The starting design is a 112-residue nanobody modelled against an outer membrane lipoprotein-sorting protein from Flavobacteriales. All structures and outcomes here come from computation, not from measurement.

Target sequence: MRTILFLLILSSANFFAQNLLNPKNSGINPKLIKNETSEAVWYAEKADTKIEIGTIITEIKKLNQSDLLIRTTVKMKQAPDAKWTDSTLVKISDFEPIYHSSYNVNRDMVLRSGKDKVTGYYLDKKSQKKEIIEIPATNYFDSSSYAMLIRYLPLKENYTAEISIFDYNPKSEKKGIMKAYILDTQKAEYNGKPVWMVKTNDDISNRSATTTYYIDTITRKIEKQDMDMAGRRMSLETIR

Starting nanobody, numbered sequentially rather than by an antibody scheme: EVQLVESGGGLVQAGGSLRLSCVASGISISDNPLAWYRQPPGNERDWVATIFIDLDLYADSVKGRFTVSRDNAKNTLYLQMNSLEPEDTATYYCWDIMDIIWGQGTLVTVSS

The predicted pose of the binder on its target:
């Protein structure tokens, strides 16, 4: 009687520890992280036609021995001077989030990751309405760091994961902790390079949008992202 | 059949206003990046405005006078045009960036 109950408790503990990645158990390899700046072209795609939407410049920078900055700047083809910049600060060792700012001409958002909650604000610049953010949250990655996180996971053939993420959208019913999913990981070749093809979806899209990352097996740089949103496709193609 | 159909064009005096509509059928354009372009007589198509997720962008020539918006429930993109000038005379097209589909256009004529 007592032995059976003990085994049930132990099984439950092991199940939780193995199923959901967070900074305490992610298994990232920080030695893969190097300073870099990359540029990708952002396309809408249908059949053999590609339409350039803009370019995305990503900077990864170790600010010191513990803190990593991920900065993304979007330049829209039709309005290249319009501001669109995200800055995400995480711990190098485990990708624990510290800070996230997201600025464009229509809105500003700031998130600060505390011990037991995320605080910050969302400013709608058209209405001048400011929402104060205060959401209980523990053991998560910032959703904006997700693409970089994947680069540093222990990727192998058939690697899968459920990943705890935090996301905030004032127009969404879903705010705070949710999940992203690595559905499949396979070796492939892209432009003569061996890559990991990592297929994902997430709760942000209600698992309706799929992103496939093409990650150089050696440098762990993202060479391409393919996004499929119910048959509508976008891609990011790295050019430098 | 998938279509984008613009309406609301016509003749208007300078200083007037018009509201253009672009209704999609056969597809949902909810939350898609959508744009307005215009083609003045004898000229190339010029970008007017883009509505993207949480971002609205405008050509310098229309900032402050034109407003792009959408109604997802009606599957419709709008262009509110105020303080119209003769230089705004053009055929106006809606463009669904993701589906790579143009509408047929609606003519706006602004008289002095």
């Amino acid at each position: 009687m007592r032995t059976i109950l003990f085994l049930l408790i132990l099984s439950s503990a092991n199940f939780f520890a193995q199923n959901l990645l967070n900074p305490k158990n992610s298994g990232i390899n920080p030695k893969l992280i190097k300073n870099e700046t990359s540029e990708a072209v952002w396309y809408a795609e249908k059949a053999d036609t590609k339409i350039e939407i803009g370019t995305i410049i990503t900077e990864i920078k170790k600010l010191n021995q513990s803190d990593l900055l991920i900065r993304t700047t979007v330049k829209m083809k039709q309005a290249p001077d319009a501001k669109w910049t995200d800055s995400t600060l995480v711990k190098i060792s485990d990708f624990e989030p510290i800070y996230h700012s997201s600025y464009n001409v229509n809105r500003d958002m700031v998130l600060r990751s505390g011990k037991d909650k995320v605080t910050g604000y969302y400013l709608d610049k058209k209405s001048q309405k400011k929402e104060i953010i205060e959401i209980p949250a523990t053991n998560y990655f910032d959703s904006s760091s997700y693409a970089m996180l994947i680069r540093y996971l222990p990727l192998k053939e058939n690697y899968t994961a459920e990943i705890s993420i935090f996301d905030y959208n004032p127009k969404s019913e879903k705010k705070g902790i949710m999940k992203a999913y690595i559905l499949d990981t396979q070796k492939a070749e892209y432009n003569g390079k061996p890559v990991w093809m990592v297929k994902t979806n997430d709760d942000i899209s209600n698992r309706s949008a799929t992103t496939t990352y093409y990650i150089d097996t050696i440098t762990r740089k993202i060479e391409k992202q393919d996004m499929d949103m119910a048959g509508r496709r976008m891609s990011l193609e790295t050019i430098r | 059949e998938v279509q984008l159909v613009e309406s609301g064009g016509g003749l208007v005096q300078a200083g007037g206003s018009l509201r253009l509509s672009c209704v999609a059928s056969g597809i949902s354009i909810s939350d898609n990046p959508l744009a307005w372009y215009r083609q003045p007589p004898g000229n190339e198509r010029d970008w007017v405005a883009t509505i993207f997720i949480d971002l609205d962008l405008y050509a310098d020539s229309v900032k402050g006078r034109f407003t792009v918006s959408r109604d997802n429930a009606k599957n419709t993109l709008y262009l509110q045009m105020n303080s119209l000038e003769p230089e705004d005379t053009a055929t106006y097209y809606c463009w669904d960036i993701m589906d790579i589909i143009w509408g047929q256009g609606t003519l706006v004529t602004v008289s002095s």

The binder's CDR3 lies across the target's strands, with Ile97, Met98 and Ile100 providing the packing. Its Asp99 joins Ser28 and Asn32 of CDR1 around target Arg232. In CDR2, Phe52, Leu55 and Leu57 cover a largely nonpolar surface, while Asp54 and Asp56 pair with target Arg107 and Lys126. Framework Trp47 rests against target Gln78 and Ala79. Each design is compared with its parent, the best design so far.

## Design 1: Ile100Gln

With Ile100Gln, a great deal of predicted affinity is lost. In the parent, this CDR3 isoleucine lies against target Glu45, Lys46, Thr49 and Ile51. The variant cannot be placed reliably, so its contacts are unknown, but a polar amide is probably a poor substitute for hydrocarbon against the nonpolar parts of these residues. Ile100 stays.

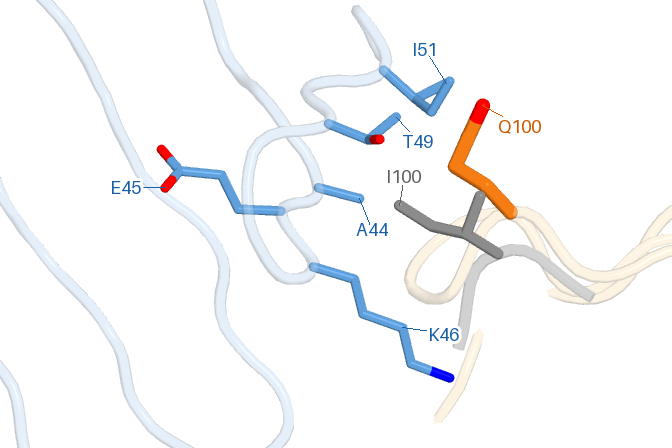
Ile100Gln laid onto the parent's pose, with the old side chain gray, the new one orange, and target Glu45, Lys46, Thr49 and Ile51 blue. The close-ups each come from a single predicted structure, whose polar contacts are dashed; the text goes by what most predictions agree on, which may be fewer bonds.

## Design 2: Asn32Asp/Asp99Gln

The Asn32Asp/Asp99Gln variant is predicted to bind tighter than the parent. In CDR1, Asp32 packs against target Arg232 and forms a salt bridge where asparagine offered a hydrogen bond. In CDR3, Gln99 gives up the aspartate's bridge to that arginine but still hydrogen-bonds to target Lys46. The arginine's charged partner thus moves between loops, perhaps to a better angle of approach. Neither swap can be credited alone, and both are carried forward.

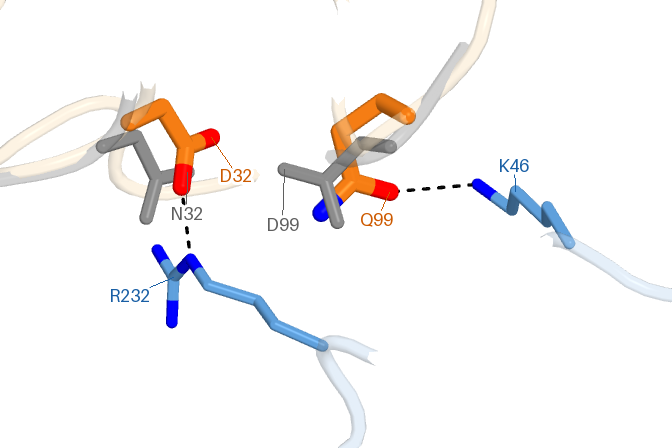
Asn32Asp/Asp99Gln with target Lys46 and Arg232.

## Design 3: Met98Phe

Modelling places Met98Phe above the parent. This CDR3 position keeps target Arg232 and Met234 as neighbours and trades Ala44 and Arg233 for Trp42, Ile53 and Met229. A broad, rigid ring plausibly fills this hydrophobic patch better than a flexible methionine, although hydrogen bonds also shift elsewhere. Phe98 joins the parent.

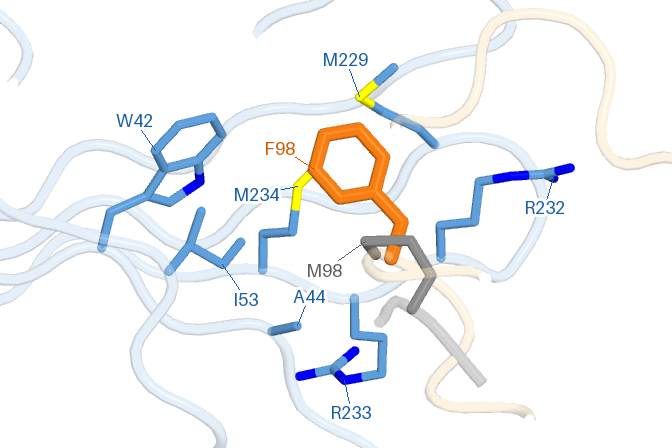
Met98Phe among target Trp42, Ile53, Met229, Arg232 and Met234.

## Design 4: Leu55Ile

As a result of Leu55Ile, predicted affinity is neither gained nor lost. Both isomers reach from CDR2 to target Trp84, Asn104 and Val105, which suggests that this surface cares little where the side chain branches. The parent keeps leucine.

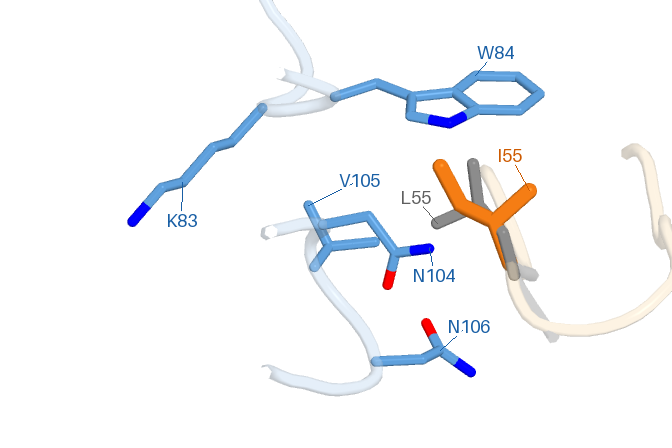
Leu55Ile beside target Trp84, Asn104 and Val105.

## Design 5: Phe52Leu/Asp54Glu

The Phe52Leu/Asp54Glu variant is expected to bind more weakly than the parent. Leu52 still touches target Trp84 but loses the ring's contact with Met76. Glu54 preserves the salt bridge to target Arg107 and reaches Tyr122, but the side-chain hydrogen bond to Asn104 disappears. Reduced packing, an overlong acid or both could be responsible. Neither swap is kept.

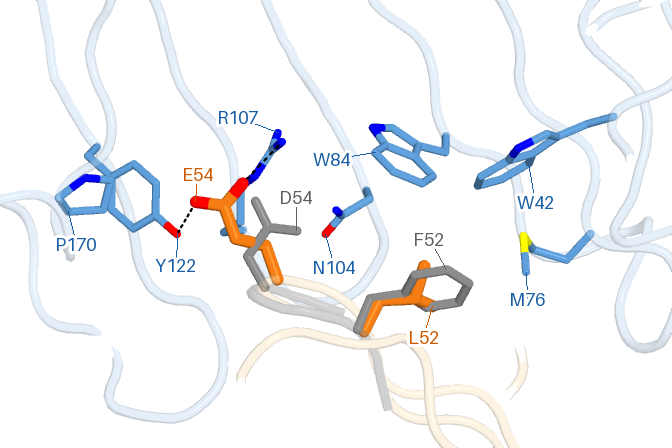
Phe52Leu/Asp54Glu with target Met76, Trp84, Asn104, Arg107 and Tyr122.

## Design 6: Asp56Ser

The calculation puts Asp56Ser far below the parent. The salt bridge to target Lys126 becomes a hydrogen bond, and nearby CDR2 contacts slip: Phe52 leaves target Met76, Leu55 leaves target Val105, and Asp54 loses a backbone hydrogen bond to target Asn104. The size of the drop may reflect this wider disturbance of the loop in this parent more than the charge itself. Asp56 is retained.

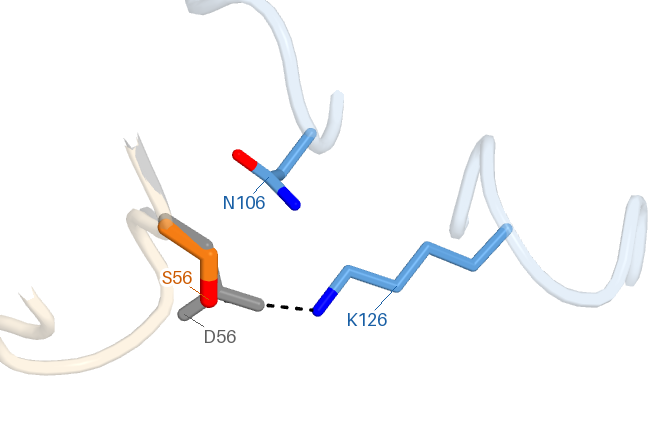
Asp56Ser with target Asn106 and Lys126.

## Design 7: Ile101Leu

Ile101Leu leaves computed affinity about where it was. The CDR3 isoleucine only grazes target Lys46, and leucine finds no lasting partner, so there seems to be little at stake at this edge of the interface. The parent is unchanged.

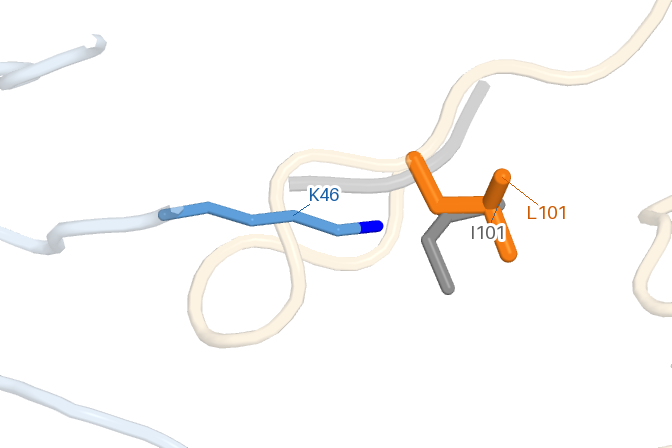
Ile101Leu near target Lys46.

## Design 8: Pro33Tyr

Against the parent, the Pro33Tyr variant is predicted to bind tighter. Proline makes no consistent contact, whereas tyrosine brushes target Ile53, Met76 and Gln78. Such light contact hardly explains the gain, which may be indirect, since removing proline frees the CDR1 backbone. Binder Ser30 gains a backbone hydrogen bond to target Arg232, binder Asp54 gains one to target Asn106, and binder Phe52 moves from target Met76 and Trp84 to Trp42. Tyr33 is carried forward.

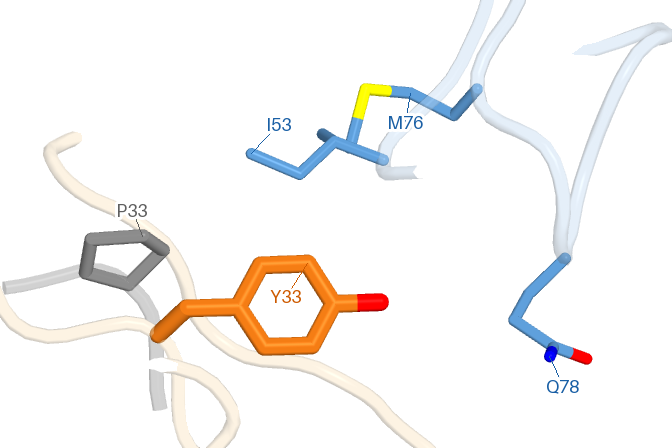
Pro33Tyr with target Ile53, Met76 and Gln78.

## Design 9: Asp31Asn

Modelling places Asp31Asn level with the parent. Binder Asp31 sits at the fringe of target Arg232, and asparagine makes no persistent contact. With binder Asp32 already paired to the arginine, the neighbouring charge appears dispensable. The swap is not adopted.

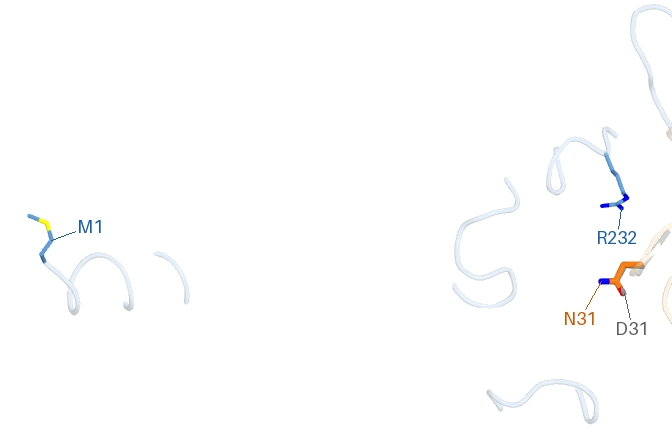
Asp31Asn with target Met1 and Arg232.

## Design 10: Phe52Ile

Phe52Ile brings a large loss of predicted affinity. The parent's ring rests on target Trp42, while isoleucine contacts Trp84 instead. Binder Tyr33 settles against target Trp42, Ile53 and Met234, and binder Ser30 loses its hydrogen bond to target Arg232. A short, branched side chain apparently cannot stand in for the flat ring, even when a neighbour takes over its contact. Phe52 stays.

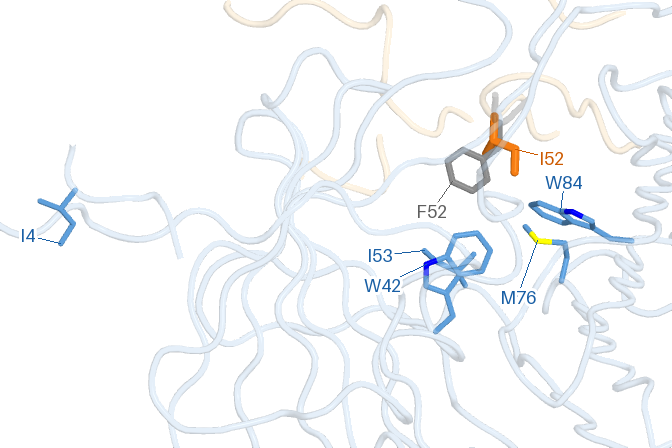
Phe52Ile among target Trp42, Ile53, Met76 and Trp84.

## Design 11: Ile97Ala

The Ile97Ala variant is modelled as a weaker binder than the parent. Isoleucine packs from CDR3 onto target Ala44 and Ile51, which alanine's methyl group scarcely reaches. The likely cost is lost hydrophobic cover on the strands, which new contacts from binder Tyr33 and Phe52 do not repay. Ile97 is kept.

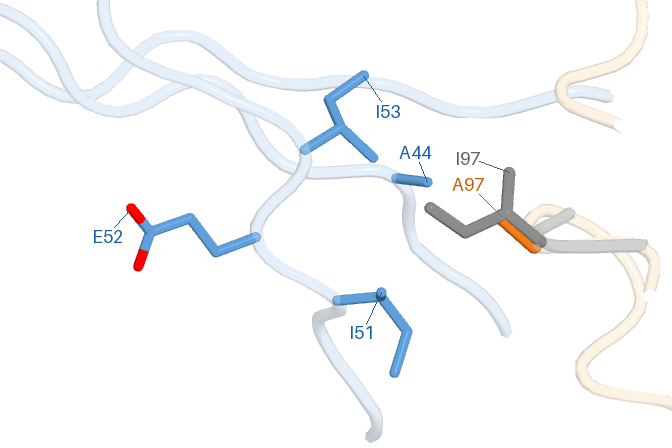
Ile97Ala beside target Ala44, Ile51 and Ile53.

## Design 12: Leu55Ala

The prediction for Leu55Ala is level with the parent. Leucine touches target Met76, Trp84, Asn104 and Val105, and alanine retains only Trp84. Binder Tyr33 and Phe52 gain packing on target Ile53, and Tyr33 also on Met76, which may compensate here. A well-surrounded residue is therefore not always an essential one. The parent keeps Leu55.

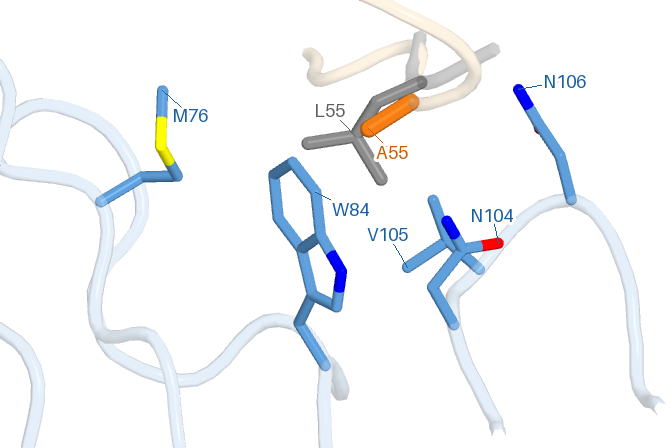
Leu55Ala with target Met76, Trp84, Asn104 and Val105.

## Design 13: Ile53Glu

As a result of Ile53Glu in the binder's CDR2, predicted affinity falls. Neither side chain holds a stable contact with the target, so the contacts do not explain the result. An added charge close to binder Asp54 and Asp56 might unsettle the loop, but that is conjecture. The swap is dropped.

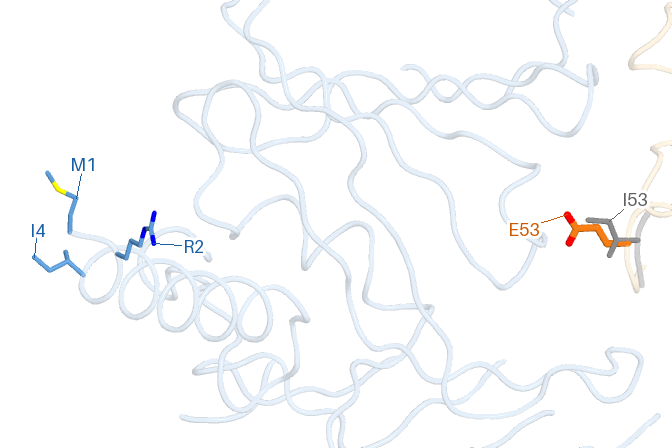
Binder Ile53Glu with target Met1, Arg2 and Ile4.

## Design 14: Asp56Ser with Tyr33 present

Made in the current parent, the Asp56Ser variant is predicted to bind about equally well. The salt bridge to target Lys126 is lost, and Ser56 makes a backbone hydrogen bond to target Asn106 as binder Asp54 gives one up. This time binder Phe52 and Leu55 keep their packing, which may be why the large penalty of Design 6 does not recur. The two parents differ only at position 33, so a swap's effect can depend on a residue in another loop. Asp56 remains.

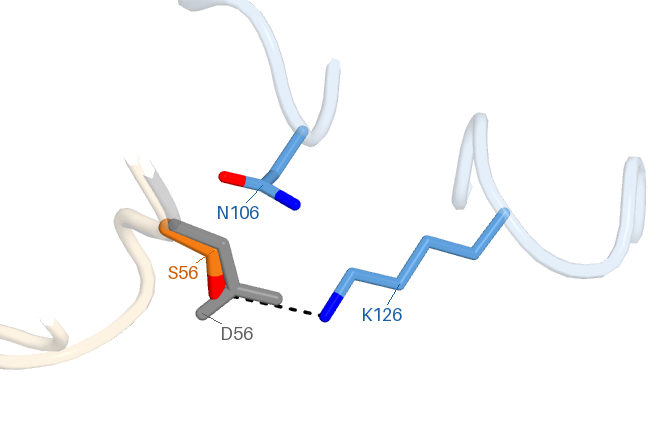
Asp56Ser beside target Asn106 and Lys126.

## Design 15: Leu55Ile/Phe98Tyr

Modelling ranks Leu55Ile/Phe98Tyr below the parent. Ile55 keeps all of leucine's partners. Tyr98 leaves target Met234, picks up Glu45 and Lys46, and hydrogen-bonds to the backbone of Arg233, while binder Ser30 and Gln99 each lose a hydrogen bond. Since Leu55Ile is neutral in an earlier parent, suspicion falls on the hydroxyl, which may draw the ring off its nonpolar seat, though this design does not isolate it. Neither swap is kept.

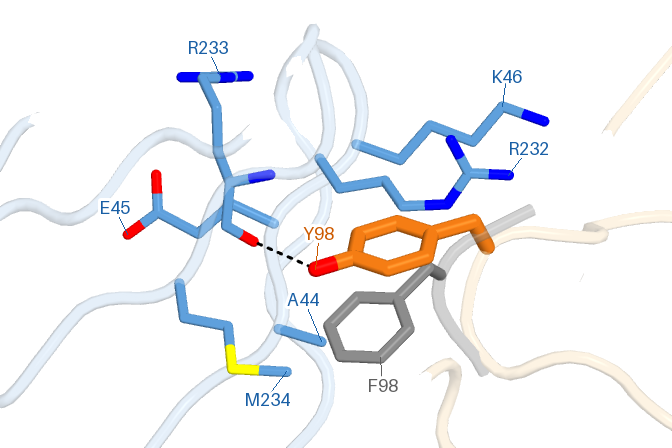
Phe98Tyr with target Glu45, Lys46, Arg232, Arg233 and Met234.

## Design 16: Tyr33Thr/Leu55Phe

With Tyr33Thr/Leu55Phe, computed affinity drops sharply. Thr33 loses tyrosine's light touch on target Ile53, Met76 and Gln78. Phe55 keeps leucine's contacts and adds target Asn106, while binder Phe52 shifts from target Trp42 to Met76. Losing the CDR1 ring, crowding CDR2 or both could be the cause, and the parent stands.

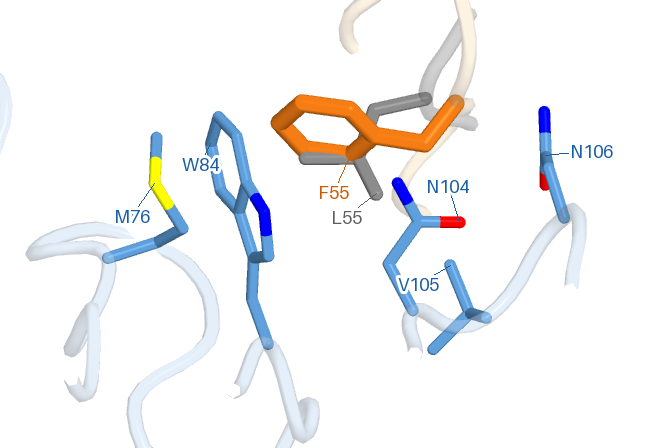
Leu55Phe among target Met76, Trp84, Asn104, Val105 and Asn106.

## The resulting nanobody

The best design is Design 8, which carries Asn32Asp/Pro33Tyr/Met98Phe/Asp99Gln. It is predicted to bind far better than the starting nanobody, and its interface is modelled with confidence.

Final sequence: EVQLVESGGGLVQAGGSLRLSCVASGISISDDYLAWYRQPPGNERDWVATIFIDLDLYADSVKGRFTVSRDNAKNTLYLQMNSLEPEDTATYYCWDIFQIIWGQGTLVTVSS

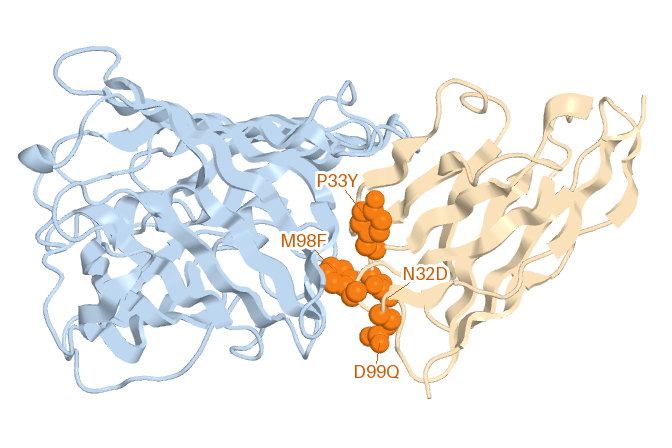
The final complex, with the target pale blue, the binder pale orange and the side chains that differ from the start as orange spheres.

## What the target wants

The predictions favor a hydrophobic CDR3 laid over the target's strands: Ile97 on target Ala44 and Ile51, Phe98 against target Ala44, Arg232 and Met234, and Ile100 along target Lys46, Thr49 and Ile51. They also favor rings in the other loops, with phenylalanine at binder position 52 beside target Trp42, and tyrosine over proline at position 33.

Around this core, the favored design meets the target's basic residues with acidic or polar partners. Binder Asp32 pairs with Arg232, binder Asp54 with Arg107 and binder Gln99 with Lys46, although none of these is tested alone. Binder Asp56, opposite target Lys126, is the safer choice because serine is tolerated in only one of two backgrounds. Binder positions 31 and 101 accept conservative swaps, and position 55 accepts isoleucine or alanine, without predicted gain.

The swaps to avoid in the binder are those that shrink Ile97, make Ile100 polar, replace Phe52 with an aliphatic side chain or put an acid at position 53. Glu54, Tyr98, Thr33 and Phe55 warrant caution on weaker evidence, since each appears only in a paired swap that is predicted to weaken binding.